# A helical minibinder for a DUF4404 family protein

The site on this DUF4404 family protein from Nevskiaceae poses a problem of mixed chemistry. Its helices present nonpolar side chains among acidic, basic and neutral polar ones, so a partner must cover hydrocarbon without stripping water from polar groups that it cannot satisfy.

Target sequence: MDRQRLHQDLTELRQELEGLPTDAEARQRLLALIRRIETRLDVPSAAESRESLVGGIDEAIAEFEVEHPRAALLLQRIVHTLSSMGI

Starting binder, 76 residues: SIKSIIRKLKRILKRIRRRLRILRRKLKEDPGSEPYQEFYELSKQQYRWLKRQLRRQERKLRGEGEGDDEDEEEDD

A model of the two together, with the target as the first chain:
């Protein structure tokens, strides 16, 4: 199921983040982004728009795509799954 | 606002176009990379999806009432 796959990708992203040598601000931004995604999944009428959330994910992809391509790929999988769910 | 959403979508689409160029170069250098192939394919799919969302928002901004979904697809 898409929700189950999404939770797996988020778990992998959290694990990847714990192992990445990145600065504290980038780590905090990614953790906050993960919480935003989880909130969208748990609260269907969340105040944040789809476009705002997708934009945040895309910014994170751009931030990590050169130095941390595995994290960037996981984020791309996540936004793809969100799109397929209509979220 | 609708205009704010349109600006955000256009910015994201521009970044994705650049990302696709970068990934294409990476795949030329390493054609067998399954991670880069997946990244490239998913990025293309995201581009198409966001392009459709942009077209929908642009119709809303102009207030066109003829078939709200008249161009929901960019199949051509």
């Amino acid at each position: 199921m898409d929700r189950q796959r999404l939770h797996q990708d988020l778990t992998e992203l959290r694990q990847e983040l714990e192992g990445l040598p990145t600065d504290a601000e980038a780590r905090q931004r990614l953790l906050a982004l993960i919480r935003r995604i989880e909130t969208r999944l748990d609260v269907p009428s969340a105040a944040e728009s789809r476009e705002s959330l997708v934009g945040g994910i895309d910014e994170a992809i751009a931030e990590f795509e050169v130095e941390h391509p595995r994290a960037a790929l996981l984020l791309q999988r996540i936004v793809h799954t969100l799109s397929s769910m209509g979220i | 606002s609708i205009k704010s959403i349109i600006r955000k979508l256009k910015r994201i689409l521009k970044r994705i176009r650049r990302r696709l160029r970068i990934l294409r170069r990476k795949l030329k250098e390493d054609p067998g990379s399954e991670p880069y192939q997946e990244f490239y394919e998913l990025s293309k799919q995201q581009y198409r999806w966001l392009k459709r969302q942009l077209r929908r928002q642009e119709r809303k901004l102009r207030g066109e009432g003829e078939g709200d979904d008249e161009d929901e697809e960019e199949d051509d």

The binder's first helix lies along the target's acidic stretch from Glu51 to Glu65, while its second mainly follows the stretch from Pro69 to Ser83. All structures and effects on binding described here are computed predictions, not laboratory measurements. Each variant is built on, and compared with, the current lead, initially the starting binder.

1. Arg19Pro/Pro35Gln alters both binder helices. Arg19, in the first, forms salt bridges with target Asp58 and Glu65 and rests on Ile61; Pro35, in the second, grazes target Leu73. The predicted interface is far worse than that of the current lead. No reliable bound arrangement emerges. Proline removes the charge and probably disrupts the helix, although the two changes cannot be separated.

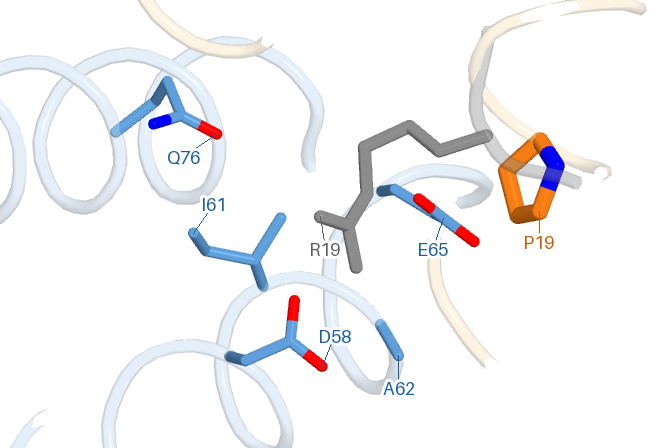
Arg19Pro overlaid on the earlier pose, with the old side chain gray, the new one orange, and target residues including Asp58, Ile61 and Glu65 blue. In every panel, a dashed line is a polar contact in that particular model; the text follows the consensus of the predictions, so the two can differ.

2. Lys8Glu/Ile12Asn changes two first-helix residues: Lys8 lies against target Glu51, and Ile12 covers target Val54, Gly55 and Asp58. The pair is predicted to reduce affinity greatly. The binder cannot be placed with confidence. Repulsion from Glu51 and the loss of a nonpolar cover for Val54 are both plausible causes.

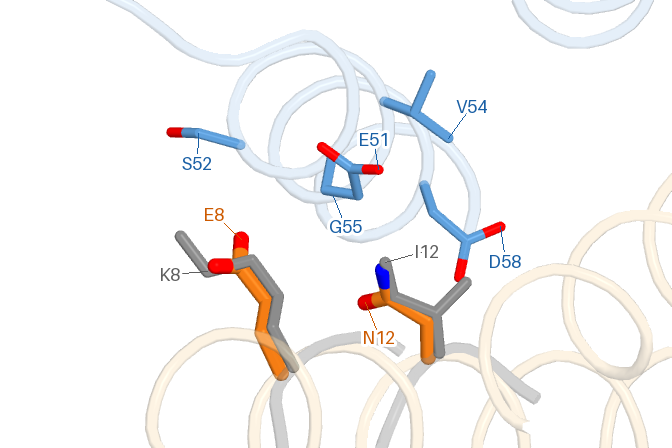
Lys8Glu/Ile12Asn beside target Glu51, Val54, Gly55 and Asp58.

3. Lys8Gln/Arg19Glu neutralizes the binder lysine beside target Glu51 and reverses the charge that pairs with target Asp58 and Glu65. The computed verdict is a severely impaired binder. Its position on the target is uncertain. A carboxylate between two others should be repelled, though the change at position 8 may contribute.

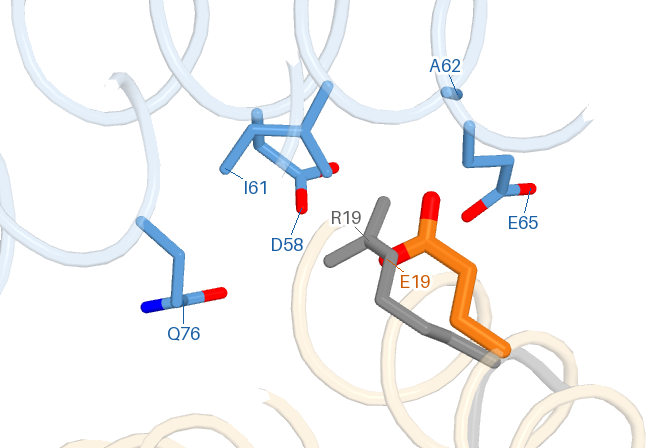
Arg19Glu overlaid on the earlier pose, near target Asp58, Ile61 and Glu65.

4. Lys8His/Leu42Gln replaces the same lysine, which touches target Glu51, and a second-helix leucine seated against target Gln76, Arg77 and His80. The modelled interface is much less stable. The binder shifts: His8 only brushes target Val54 and Asp58, Gln42 meets target Leu73 and Arg77, and binder Arg19 gains a hydrogen bond to Gln76 but loses its Asp58 salt bridge. Leucine's nonpolar shape may help hold the helices in register, but neither change is isolated.

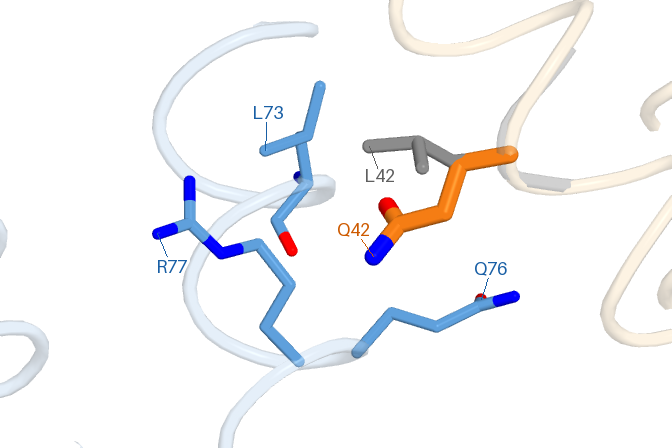
Leu42Gln near target Leu73, Gln76 and Arg77, with the old binder overlaid on the new pose.

5. Arg19Tyr alone puts an aromatic ring where the binder's arginine reaches target Asp58, Ile61 and Glu65. The predicted effect on binding is strongly unfavorable. No dependable placement is found. Proline, glutamate and tyrosine all lack a positive charge, which suggests that the paired acids need a cation here.

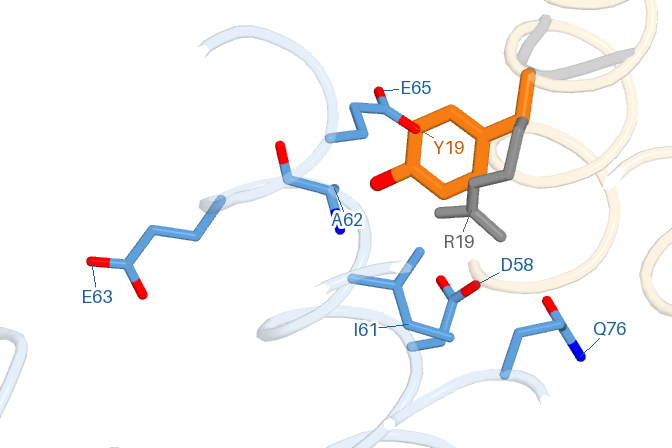
Arg19Tyr overlaid on the earlier pose, near target Asp58, Ile61 and Glu65.

6. Ser43Thr adds a methyl group to a second-helix residue that hydrogen-bonds to target Gln76. Predicted binding surpasses that of the current lead, and the change is carried forward. Thr43 makes the same hydrogen bond, so the contacts do not explain the gain. Branching may restrict the hydroxyl to a useful orientation.

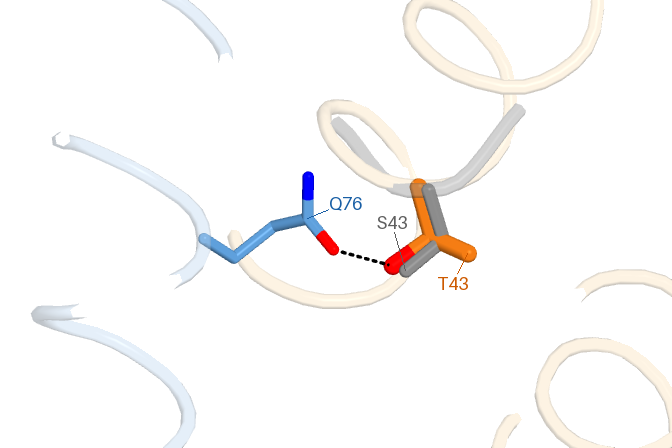
Ser43Thr beside target Gln76.

7. Leu9Tyr/Leu42Tyr enlarges a leucine in each binder helix. Leu9 just reaches target Glu51, while Leu42 lies against target Gln76, Arg77 and His80. The interface is expected to be far worse than the current lead's. Tyr9 finds no lasting partner, Tyr42 exchanges His80 for Leu73, and binder Ile5 and Ile12 lose contacts. The added bulk may unseat one end of the first helix, with either ring potentially responsible.

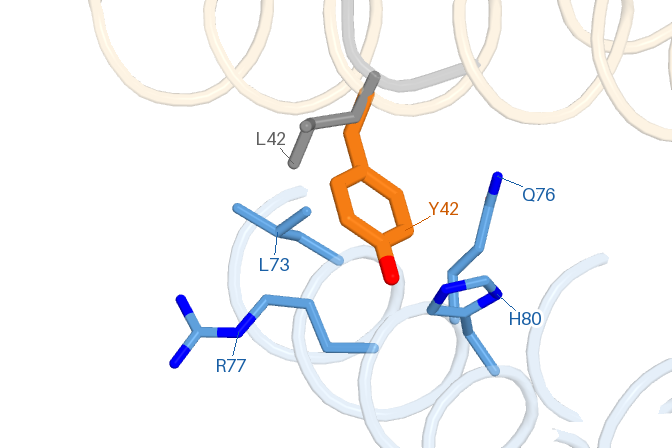
Leu42Tyr near target Leu73, Gln76, Arg77 and His80, with the old binder overlaid on the new pose.

8. Leu42Tyr/Trp49Lys again replaces the leucine facing target Gln76, Arg77 and His80, along with a second-helix tryptophan resting on target Arg50 and Ser83. The combination is predicted to reduce affinity sharply. The binder moves, Lys49 makes no persistent contact, and Tyr42 again leaves His80 for Leu73. Binder Ile5 and Ile12 lose the same contacts as in the preceding variant, which implicates the shared tyrosine without proving it responsible.

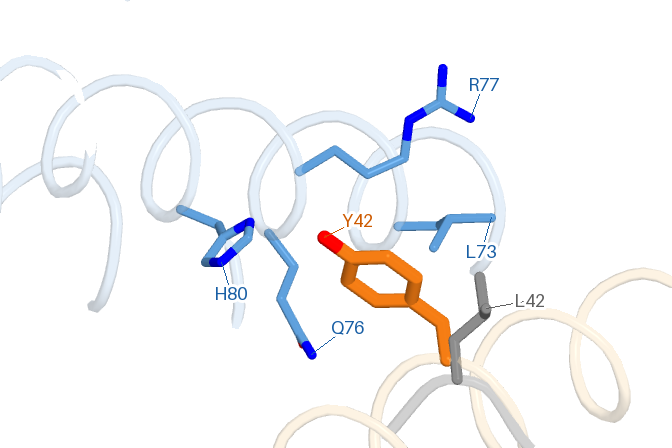
Leu42Tyr in this variant's pose, with the old binder overlaid and target Leu73, Gln76, Arg77 and His80 alongside.

9. Gln46Asn shortens by one methylene a second-helix side chain that touches target Val79 and hydrogen-bonds to Ser83. The prediction is an impaired binder. Asn46 retains the Val79 contact but loses the hydrogen bond. Since the amide is conserved, insufficient reach is the likely cause.

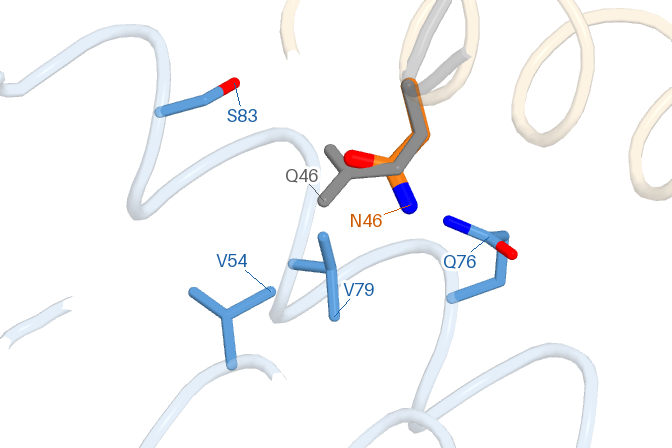
Gln46Asn among target Val54, Gln76, Val79 and Ser83.

10. Gln53Arg places a longer, charged side chain farther along the second helix, where glutamine only skims target Arg50. The modelled interface is more stable, and this variant becomes the current lead. Arg53 lies against Arg50 and forms a salt bridge with target Glu51. The added packing, the ion pair or both apparently outweigh the proximity of two positive charges.

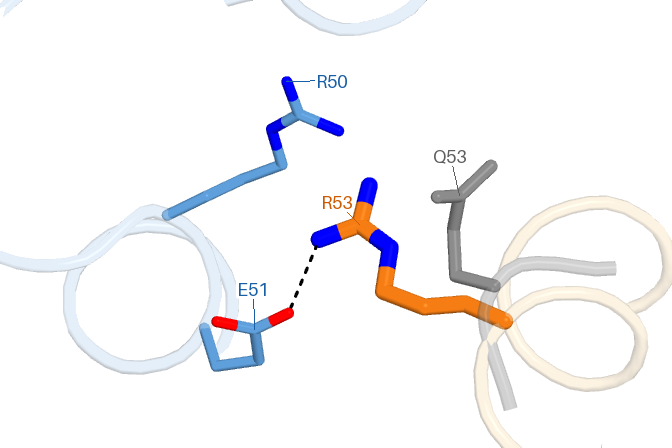
Gln53Arg beside target Arg50 and Glu51.

11. Phe39Leu removes a second-helix ring lodged among target Ile61, Ala72, Leu73 and Gln76. The computed binding verdict is strongly unfavorable. Leu39 keeps the other partners but loses Ile61, and new contacts from binder Arg19, Pro35 and Tyr36 do not compensate. Hydrophobicity alone seems insufficient: the ring probably supplies the size and shape needed to span both target helices.

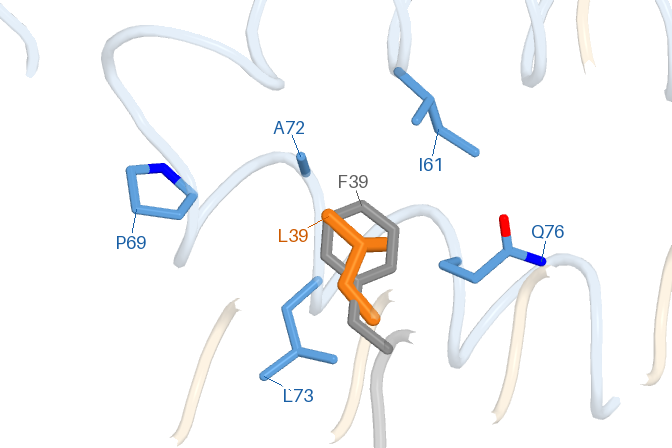
Phe39Leu among target Ile61, Ala72, Leu73 and Gln76.

12. Glu64Met replaces an acid at the far end of the binder's second helix that has no sustained contact with the target. Predicted binding resembles that of the current lead, and the change is not kept. Met64 also finds no partner, consistent with a position outside the interface.

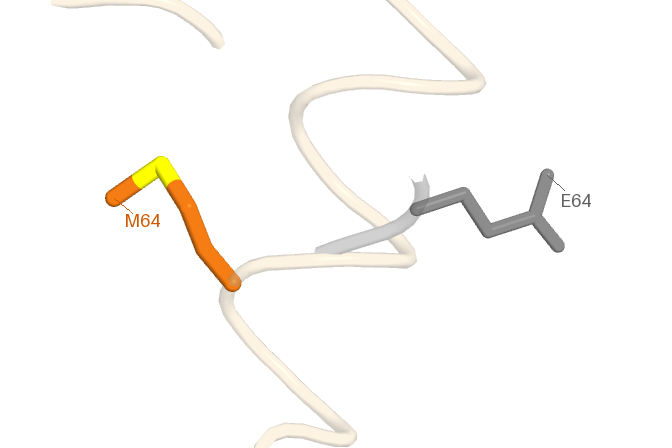
Glu64Met with the old binder overlaid on the new pose and no target residue near enough to draw.

13. Ile22Val trims a first-helix residue in marginal contact with target Glu65. The predicted interface is about equal to that of the current lead, which stays in place. Val22 has no regular contact with the target, and binder Arg15 loses its packing against Asp58. The isoleucine's glancing contact probably contributes little.

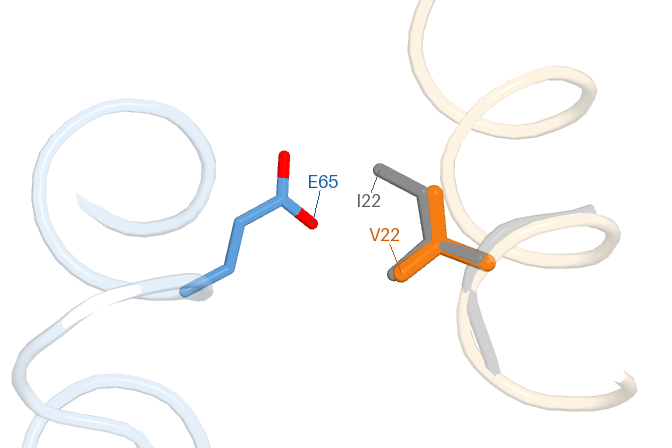
Ile22Val near target Glu65.

14. Gln45Glu turns a second-helix amide lying against target His80 into a carboxylate. The change is predicted to preserve affinity and is not carried forward. Glu45 keeps the contact and adds a hydrogen bond to His80, while binder Arg53 loses its packing against Arg50. The new bond may only repay that loss or the cost of partly dehydrating a charge.

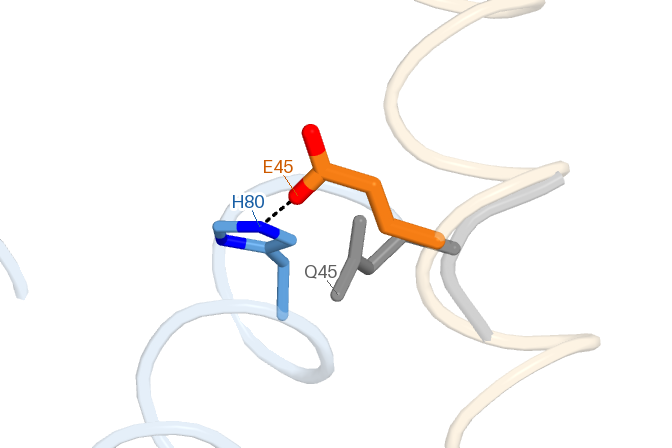
Gln45Glu beside target His80.

15. Gln46Asn recurs, now in a binder carrying Arg53, where Gln46 still touches target Val79 and hydrogen-bonds to Ser83. The computed verdict is again an impaired binder. Asn46 makes only faint contact with target Gln76, Val79 and Ser83. The same result in two backgrounds strengthens the inference that length matters here.

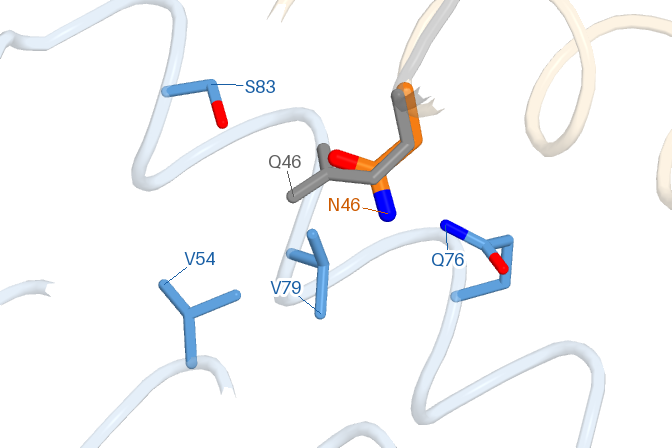
Gln46Asn near target Val54, Gln76, Val79 and Ser83.

16. Pro35Leu/Trp49Asp changes two well-separated parts of the second helix. Pro35 grazes target Leu73, and Trp49, in the current lead, lies over target His80, Ser83 and Ser84. The modelled interface is more stable, and both changes are kept. Leu35 settles against target Pro69 and Arg70, Asp49 scarcely reaches Ser83, and binder Gln46 moves its hydrogen bond from Ser83 to Gln76. The leucine's new packing is a plausible source of the gain, but removing the bulky indole may also help, and neither change is tested alone.

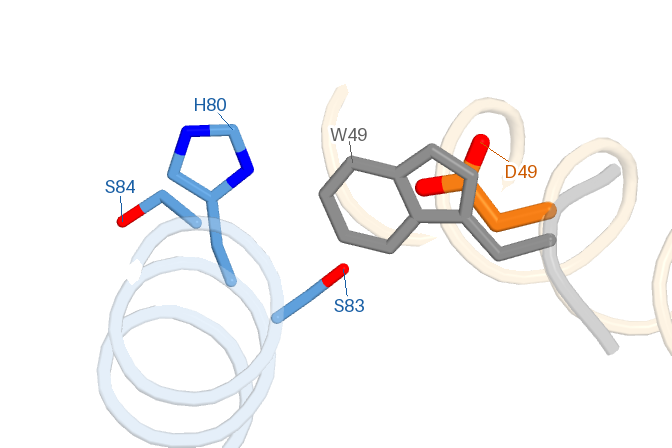
Trp49Asp near target His80, Ser83 and Ser84.

17. Tyr36Lys substitutes a flexible cation for a second-helix ring resting on target Pro69. The predicted effect on binding is unfavorable. Lys36 makes no lasting contact with the target. Aromatic faces associate well with proline rings, and lysine probably cannot supply an equivalent surface.

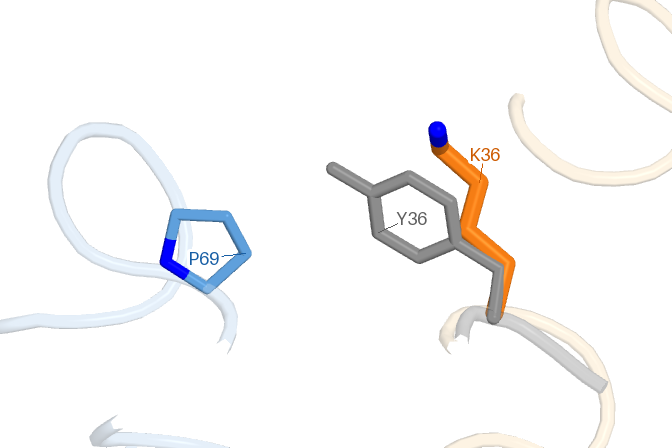
Tyr36Lys beside target Pro69.

18. Arg53Phe puts a neutral ring in place of the binder arginine that lies against target Arg50 and pairs with Glu51. Predicted binding resembles that of the current lead, so arginine stays. Phe53 keeps the Arg50 contact without the salt bridge. Elsewhere, binder Leu50 replaces Ile12 against target Val54, and binder Arg56 approaches the like-charged Arg50. Packing against Arg50 may be what both side chains offer, or relief of repulsion at position 53 may offset the lost ion pair.

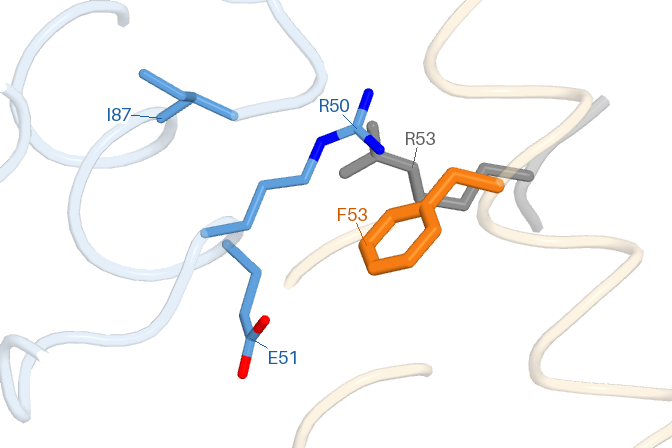
Arg53Phe near target Arg50, Glu51 and Ile87.

The best design overall is variant 16, which carries Pro35Leu/Ser43Thr/Trp49Asp/Gln53Arg. Its interface is modelled with confidence, and it is predicted to bind far better than the starting binder.

Final sequence: SIKSIIRKLKRILKRIRRRLRILRRKLKEDPGSELYQEFYELTKQQYRDLKRRLRRQERKLRGEGEGDDEDEEEDD

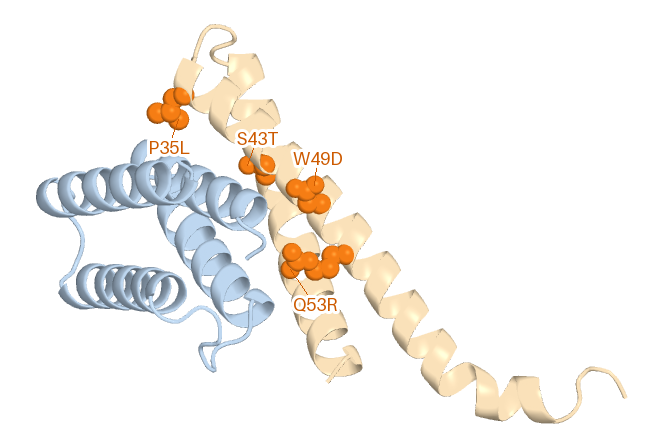
The whole final complex, with the target pale blue, the binder pale orange, and side chains that differ from the start as orange spheres.

The predictions favor a binder that meets the target's acidic stretch with positive charge and the neighboring surface with closely fitted side chains. The clearest requirements are binder Arg19, bridging target Asp58 and Glu65, and binder Phe39, reaching from target Ile61 to Leu73. Single changes also support an aromatic ring at binder position 36 against target Pro69, threonine at 43 for Gln76, and the full length of glutamine at 46 beside Val79. At binder position 53, either arginine or phenylalanine serves against target Arg50.

Paired changes give less certain support to binder Ile12 over target Val54 and Gly55, binder Leu42 against Gln76, Arg77 and His80, and binder Leu35 against Pro69 and Arg70. The binder's Trp49 is dispensable, at least alongside Leu35, and the changes tried at positions 22, 45 and 64 make little predicted difference. The predictions disfavor removing the charge at binder position 19, shortening the side chains at 39 or 46, and replacing the ring at 36 with lysine. More tentatively, they disfavor a polar residue at 12 and a polar or bulkier one at 42.